Interface mutations in a nanobody designed against a PTS transporter IIA subunit

The nanobody covers a largely helical surface of the PTS lactose/cellobiose transporter subunit IIA from Symbiopectobacterium, where a hydrophobic patch lies among acidic side chains. All structures and binding effects described here, however plausible, are computed and have not been measured.

Target sequence: MVKAEEAAMEILVNADESRSLCLEALQAARHGQVEQANALMTSADRFARVAHQVQTQLVARETVVPMTSIMAHAQDHLMTSLLVRELANEMLHLYQR

Starting nanobody: QLQLVESGGGLVQAGGSLRLSCTASGSVKMMGWFRQGPGKEREFVASIDANGDHTYYVDSVKGRFTISRDNAKNTLYLQMNSLKSEDTAVYYCAAYRAGEGENSTHWGKGTRVTVSS

Numbering is sequential along each chain and follows no antibody scheme. Target residues are labelled as such, and all others belong to the binder. Each candidate is made from, and compared with, the incumbent, the best design up to that point.

The first candidate changes Tyr96 to Phe and Thr105 to His. The tyrosine lies against target Met9, Glu10 and Val13, and the threonine hydrogen-bonds to target Glu10. Predicted affinity increases, and both mutations are kept. Phe96 rests on target Met9, while His105 keeps the hydrogen bond and also leans on the glutamate. Either shedding a hydroxyl near the hydrophobic patch or covering the glutamate more fully could help.

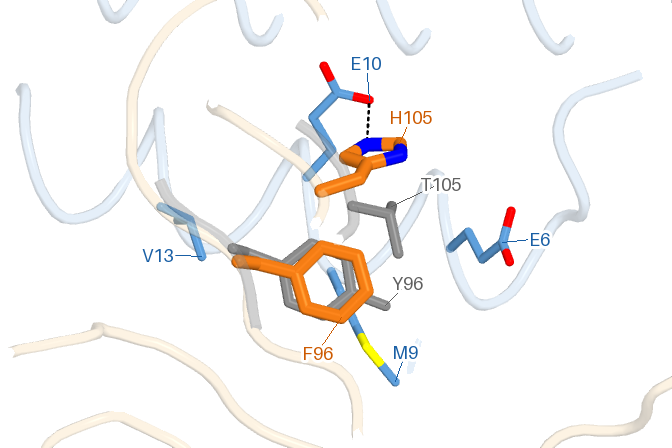
Tyr96 to Phe and Thr105 to His, with old side chains gray, new ones orange, and target Glu6, Met9, Glu10 and Val13 blue. Only one of the repeated predictions is pictured each time, with dashes for its possible hydrogen bonds; the description keeps to bonds found in a majority of the models.

Next come Met30 to Leu and Ser104 to Arg. The methionine covers target Met9, Leu12 and Val13, and the serine grazes target Glu10. This candidate comes out ahead in the prediction and becomes the incumbent. Leu30 covers the same residues, Arg104 finds no stable partner, and Phe44 gains a backbone hydrogen bond to target Glu5. The less flexible leucine may suit the patch better, though its effect is not isolated.

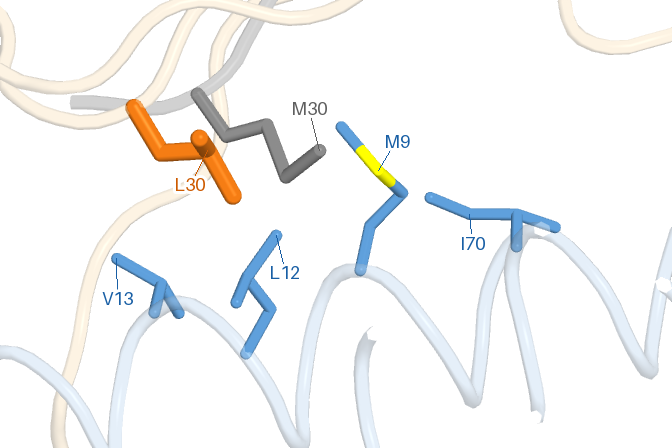
Met30 to Leu, beside target Met9, Leu12, Val13 and Ile70.

Leu30 to Ile, on that same patch, is paired with Arg97 to Thr, where the arginine brushes target Val13. Predicted affinity falls. The contacts are essentially unchanged and do not explain the loss.

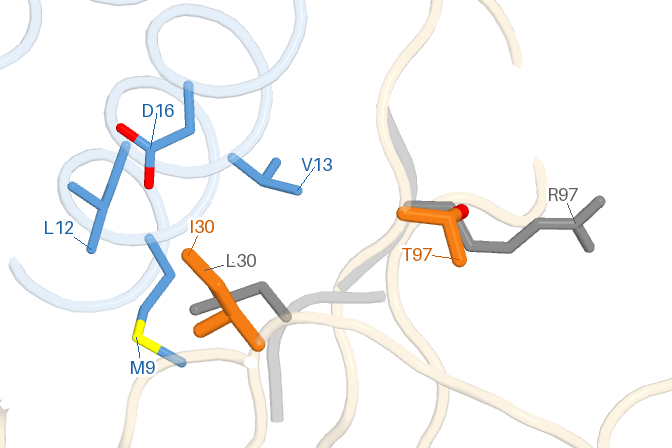
Leu30 to Ile and Arg97 to Thr, with target Met9, Leu12, Val13 and Asp16.

Another candidate combines Val28 to Thr, Lys29 to Ala, Leu30 to Phe and Phe96 to Tyr. Val28 has no lasting contact, Lys29 forms a salt bridge with target Glu17, and the other two sit on the hydrophobic patch. By the model, it is far less likely to bind. It cannot be placed reliably on the target, so new contacts are unknown. Losing the salt bridge while crowding the patch is one possible cause.

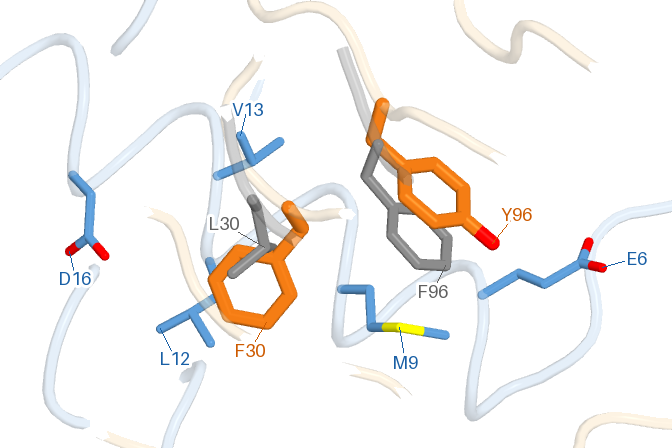
Leu30 to Phe and Phe96 to Tyr, with target Glu6, Met9, Leu12, Val13 and Asp16.

Arg97 to Phe and Gly99 to Thr alter a loop in which the arginine skims target Val13 and the glycine makes a backbone hydrogen bond to target Asn14. Predicted affinity decreases. Thr99 keeps that bond and Phe97 reaches the target only lightly, but Arg42 loses a salt bridge to target Glu6 and Phe44 its bond to target Glu5. The altered loop may disturb how the framework sits.

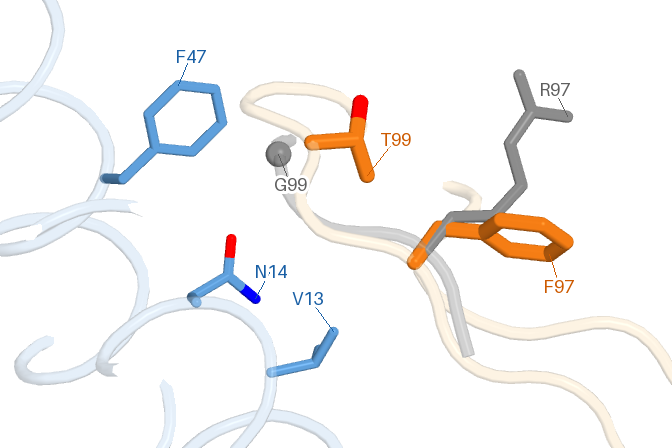
Gly99 to Thr and Arg97 to Phe, near target Val13, Asn14 and Phe47.

His54 to Ile accompanies Ala98 to Val. The histidine has no regular partner, whereas the alanine nestles among target Val13, Asn14, Glu17 and Phe47. Predicted affinity is about the same, and the incumbent stays. Ile54 reaches target His77, and Val98 keeps all the alanine's neighbours except target Asn14, suggesting room for a little extra bulk.

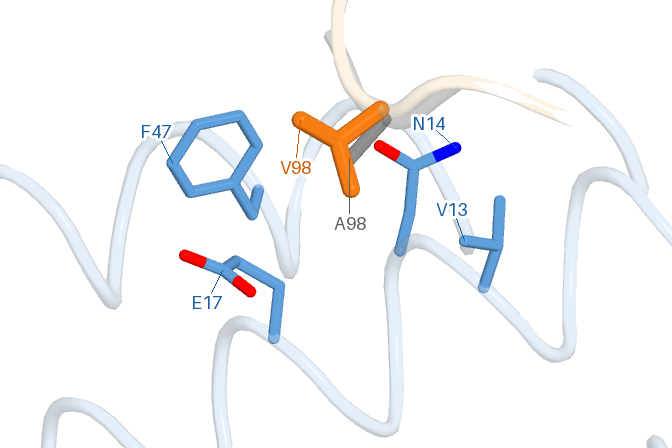
Ala98 to Val, among target Val13, Asn14, Glu17 and Phe47.

Ala98 to Ile, in the same niche, comes with Phe96 to Asn, which replaces the ring on target Met9. The candidate is expected to be a much weaker binder. The nanobody shifts, with Asn96 against target Val13 and Ile98 meeting the same residues as valine did. A polar amide is probably a poor substitute for the ring, and the longer isoleucine may add strain.

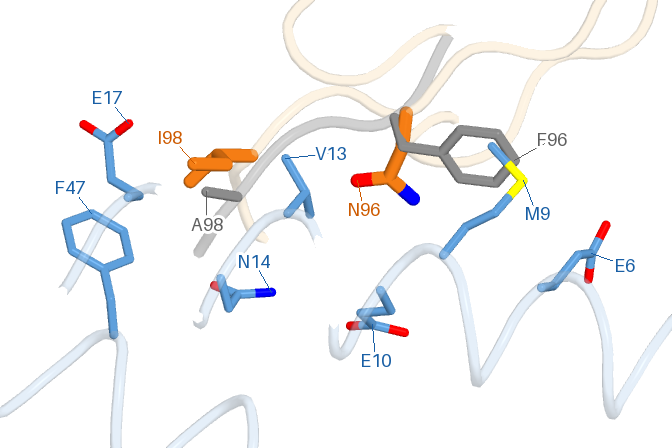
Ala98 to Ile and Phe96 to Asn, with target residues including Met9, Val13, Glu17 and Phe47.

Tyr56 to Trp, Phe96 to Met, Ala98 to Gly and Gly99 to Asp are made together. Tyr56 lies against target Ser69, Ile70 and His73 and hydrogen-bonds to that serine's backbone; the others contact target Met9, the niche by target Phe47, and target Asn14, respectively. Predicted affinity falls sharply. In a shifted pose, Trp56 and Met96 touch additional residues, but Gly98 hardly fills the niche and Asp99 lacks the backbone bond. The loosened loop may outweigh the added contact.

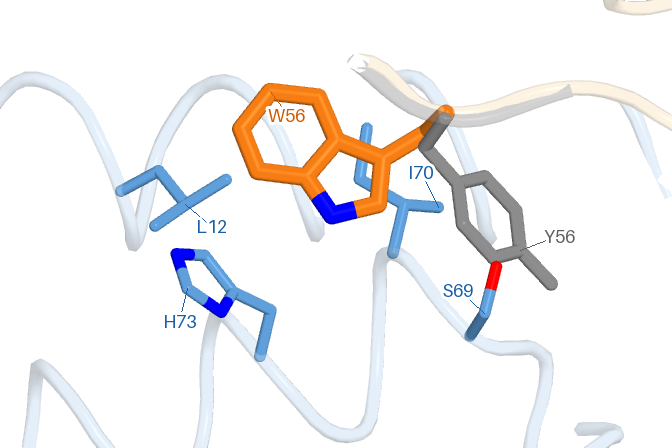
Tyr56 to Trp, with the old binder laid onto the new pose, beside target Leu12, Ser69, Ile70 and His73.

Ser47 to Asn and Glu100 to Asp affect residues that touch target Met9 and Val50, respectively. The candidate comes out level in the prediction and is not kept. Both contacts persist, which may explain the tie, although Arg42 loses its salt bridge to target Glu6.

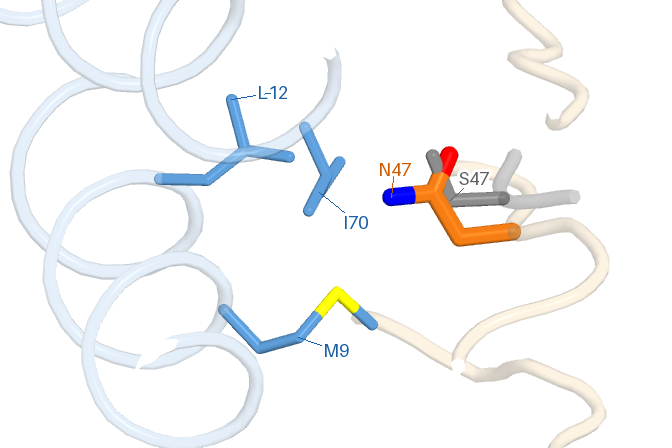
Ser47 to Asn, near target Met9, Leu12 and Ile70.

Ser47 to Gly removes the side chain beside target Met9, and Tyr56 to Phe removes the hydroxyl beside target Ser69. Predicted affinity hardly moves, leaving the incumbent in place. Gly47 makes only faint contact, while Phe56 loses the hydrogen bond but retains the ring contacts. The ring may therefore matter more than its hydroxyl.

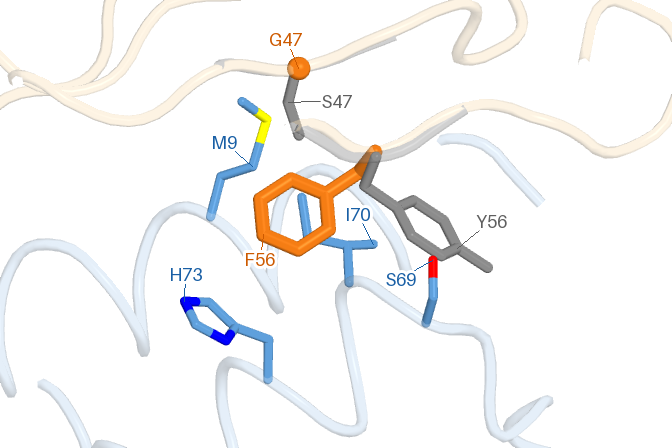
Tyr56 to Phe and Ser47 to Gly, with the old binder laid onto the new pose, beside target Met9, Ser69, Ile70 and His73.

Ser47 to Val, again beside target Met9, is joined by Asp49 to Gly. The aspartate has no steady partner, though in the starting design it lies near target Asp16. Predicted affinity rises, and both mutations carry forward. Val47 meets target Leu12, Gly49 stays out of contact, and His54 settles against target His77. Added hydrophobic contact and relief of charge repulsion are both plausible contributors.

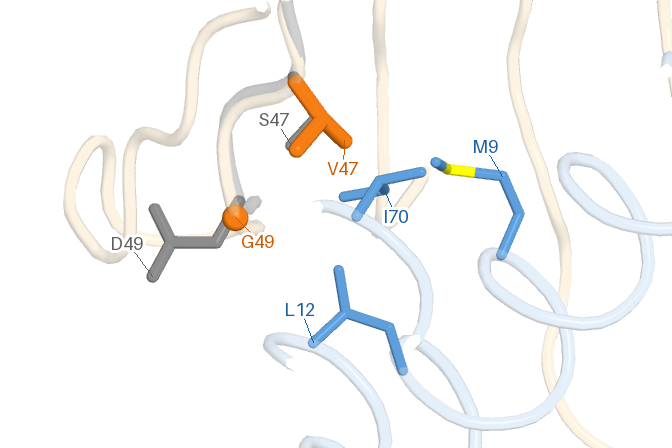
Ser47 to Val and Asp49 to Gly, with target Met9, Leu12 and Ile70.

The next candidate carries Gly49 to Asn, Asn51 to Arg, Glu100 to Asp and Asn103 to Ser. Of the old residues, only Glu100 has a consistent contact, with target Val50. The result is expected to be a stronger binder and becomes the incumbent. Asn49 hydrogen-bonds to target Asp16, and Asp100 adds a salt bridge to target Arg46. Arg51 just reaches target Ser20, and Ser103 remains free. The new polar pairings are a likely source of the gain, although Asp100 brought no benefit alongside Asn47.

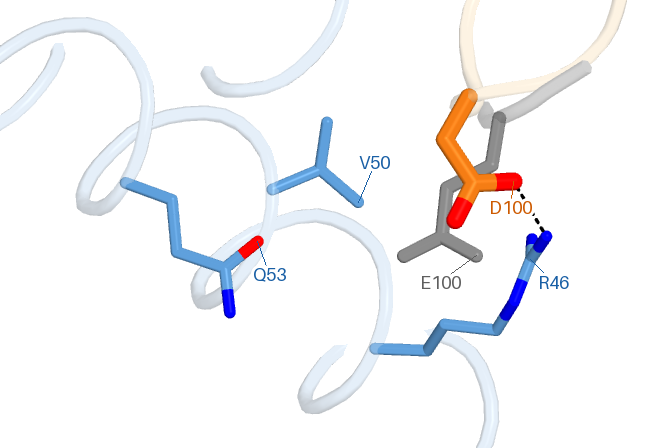
Glu100 to Asp, beside target Arg46, Val50 and Gln53.

Leu30 to Val and Ala98 to Phe shrink the residue on the hydrophobic patch and enlarge the one against target Glu17 and Phe47. This candidate comes out far behind in the prediction. Val30 no longer reaches target Met9, and although Phe98 makes broader contact, Phe44 also loses hold of that methionine. The large ring may push the binder aside while valine underfills the patch.

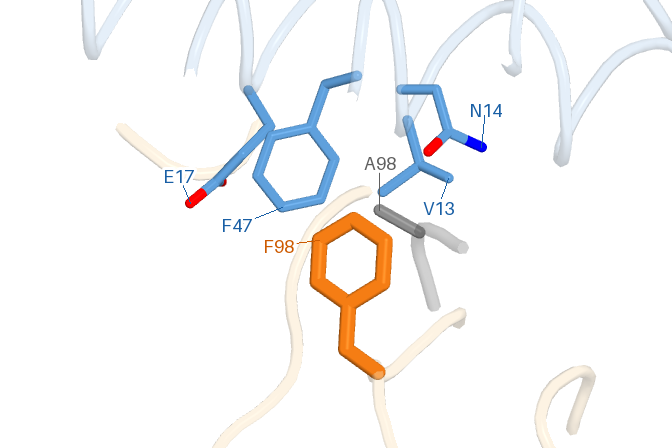
Ala98 to Phe, with the old binder laid onto the new pose, among target Val13, Asn14, Glu17 and Phe47.

Arg51 to Lys and Gly99 to Leu replace a residue grazing target Ser20 and one bonded to target Asn14. The model rates the candidate less likely to bind. Lys51 has no stable contact, and Leu99 skims target Asn14 and Phe47 without the backbone bond. Leucine may disfavor the loop shape that this bond needs.

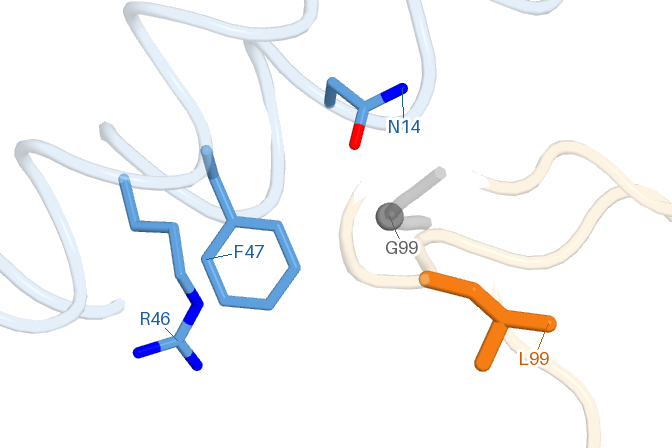
Gly99 to Leu, near target Asn14, Arg46 and Phe47.

Leu30 to Phe and Val47 to Ala redistribute bulk between residues that both touch target Met9 and Leu12. Predicted affinity decreases greatly. Phe30 extends to target Asp16, Ala47 loses target Leu12, and Phe34 comes away from target Glu5 and Met9. An oversized residue at position 30 may keep its neighbours off the patch.

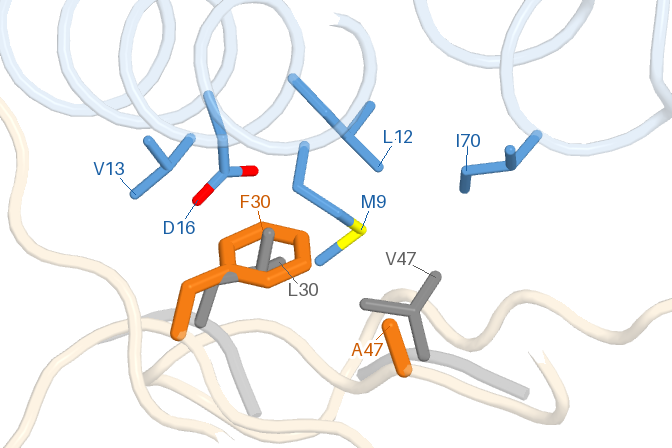
Leu30 to Phe and Val47 to Ala, with target Met9, Leu12, Val13, Asp16 and Ile70.

Asn49 to Ser, Tyr56 to Phe, Phe96 to Met and Ala98 to Asp come as a group. Asn49 and Tyr56 hydrogen-bond to target Asp16 and Ser69, respectively, Phe96 covers target Met9 and Val13, and Ala98 adjoins target Glu17 and Phe47. A much weaker binder is expected. Both hydrogen bonds disappear and Asp98 loses the alanine's contacts, while Met96 stays on the patch. Since Phe56 was tolerated earlier, suspicion falls on the other mutations, including an acid placed near target Glu17.

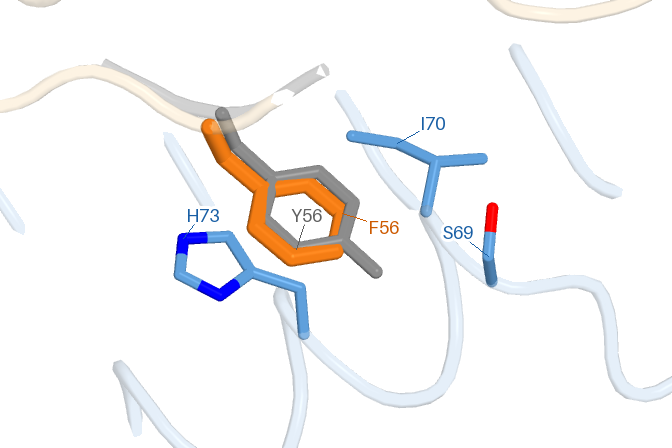
Tyr56 to Phe, beside target Ser69, Ile70 and His73.

Tyr56 to Arg and Arg104 to Tyr replace the ring against target Ser69, Ile70 and His73 and an arginine that, in this incumbent, forms a salt bridge with target Glu10. Predicted affinity falls steeply. The model finds no dependable arrangement for the complex, so blaming the lost ring or the lost salt bridge remains conjecture.

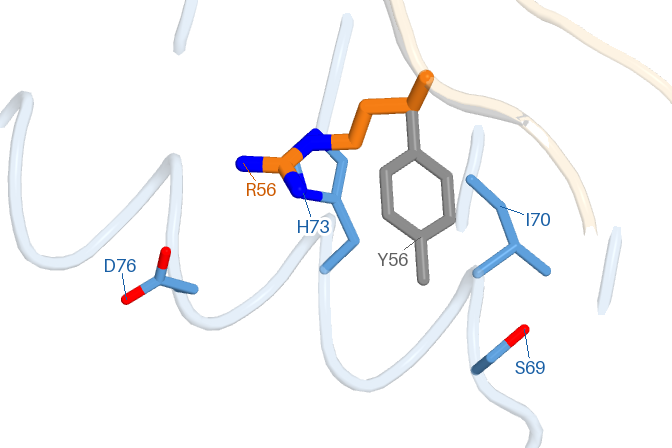
Tyr56 to Arg, with the variant laid onto the earlier design's pose, near target Ser69, Ile70, His73 and Asp76.

Arg51 to Glu is paired with His105 to Lys. The arginine brushes target Ser20, and the histidine lies against target Glu6 and Glu10, hydrogen-bonding to the latter. The candidate comes out behind in the prediction. Lys105 forms salt bridges with both glutamates, but Asn49 loses its hold on target Asp16. Extra negative charge near this acidic surface, or loss of the histidine's close fit, may outweigh the new bridges.

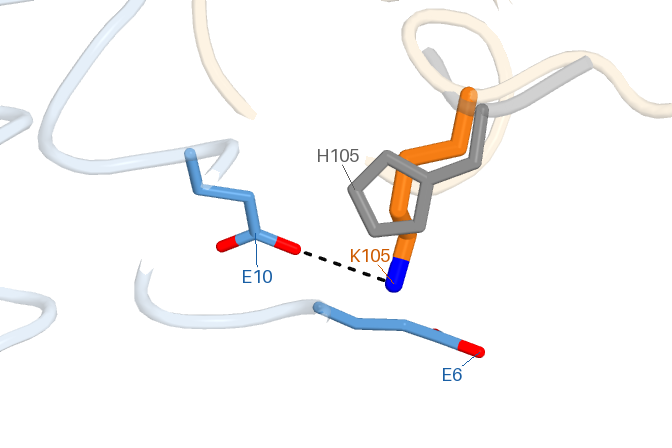
His105 to Lys, beside target Glu6 and Glu10.

The best design overall is the candidate that introduced Asn49, Arg51, Asp100 and Ser103, having inherited Leu30, Val47, Phe96, Arg104 and His105. Its predicted affinity is far above that of the start, and its interface is modelled with confidence.

Final nanobody: QLQLVESGGGLVQAGGSLRLSCTASGSVKLMGWFRQGPGKEREFVAVINARGDHTYYVDSVKGRFTISRDNAKNTLYLQMNSLKSEDTAVYYCAAFRAGDGESRHHWGKGTRVTVSS

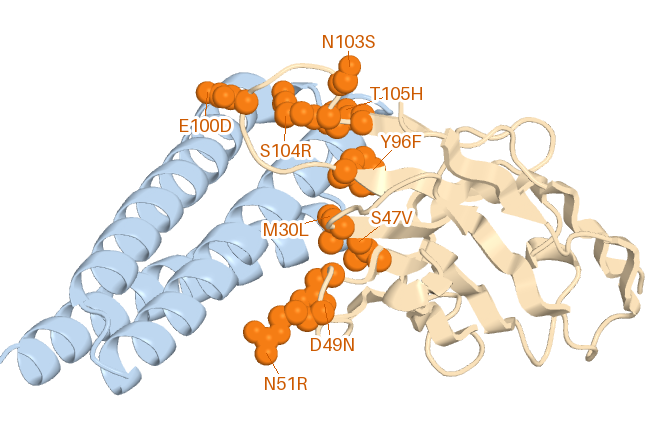
The whole final complex, with the target pale blue, the binder pale orange and side chains that differ from the start as orange spheres.

Because the mutations always come in groups, preferences at single positions are inferences. The predictions favor close hydrophobic cover of target Met9, Leu12 and Val13, supplied by Leu30, Val47 and Phe96 alongside Phe34 and Phe44. They also favor an aromatic ring at position 56, either Tyr or Phe, against target Ile70 and His73. In the loop by target Asn14 and Phe47, they prefer a small nonpolar side chain at 98, Ala or Val, followed by Gly99.

Around this core, the predictions favor complementary polar partners: Lys29 for target Glu17, Asn49 for target Asp16, Asp100 for target Arg46, and Arg104 and His105 for target Glu10. They disfavor candidates with aromatic or beta-branched residues at 30, Asn or Met at 96, bulky residues or glycine at 98, a replacement for Gly99, or acidic side chains facing the target's own acids.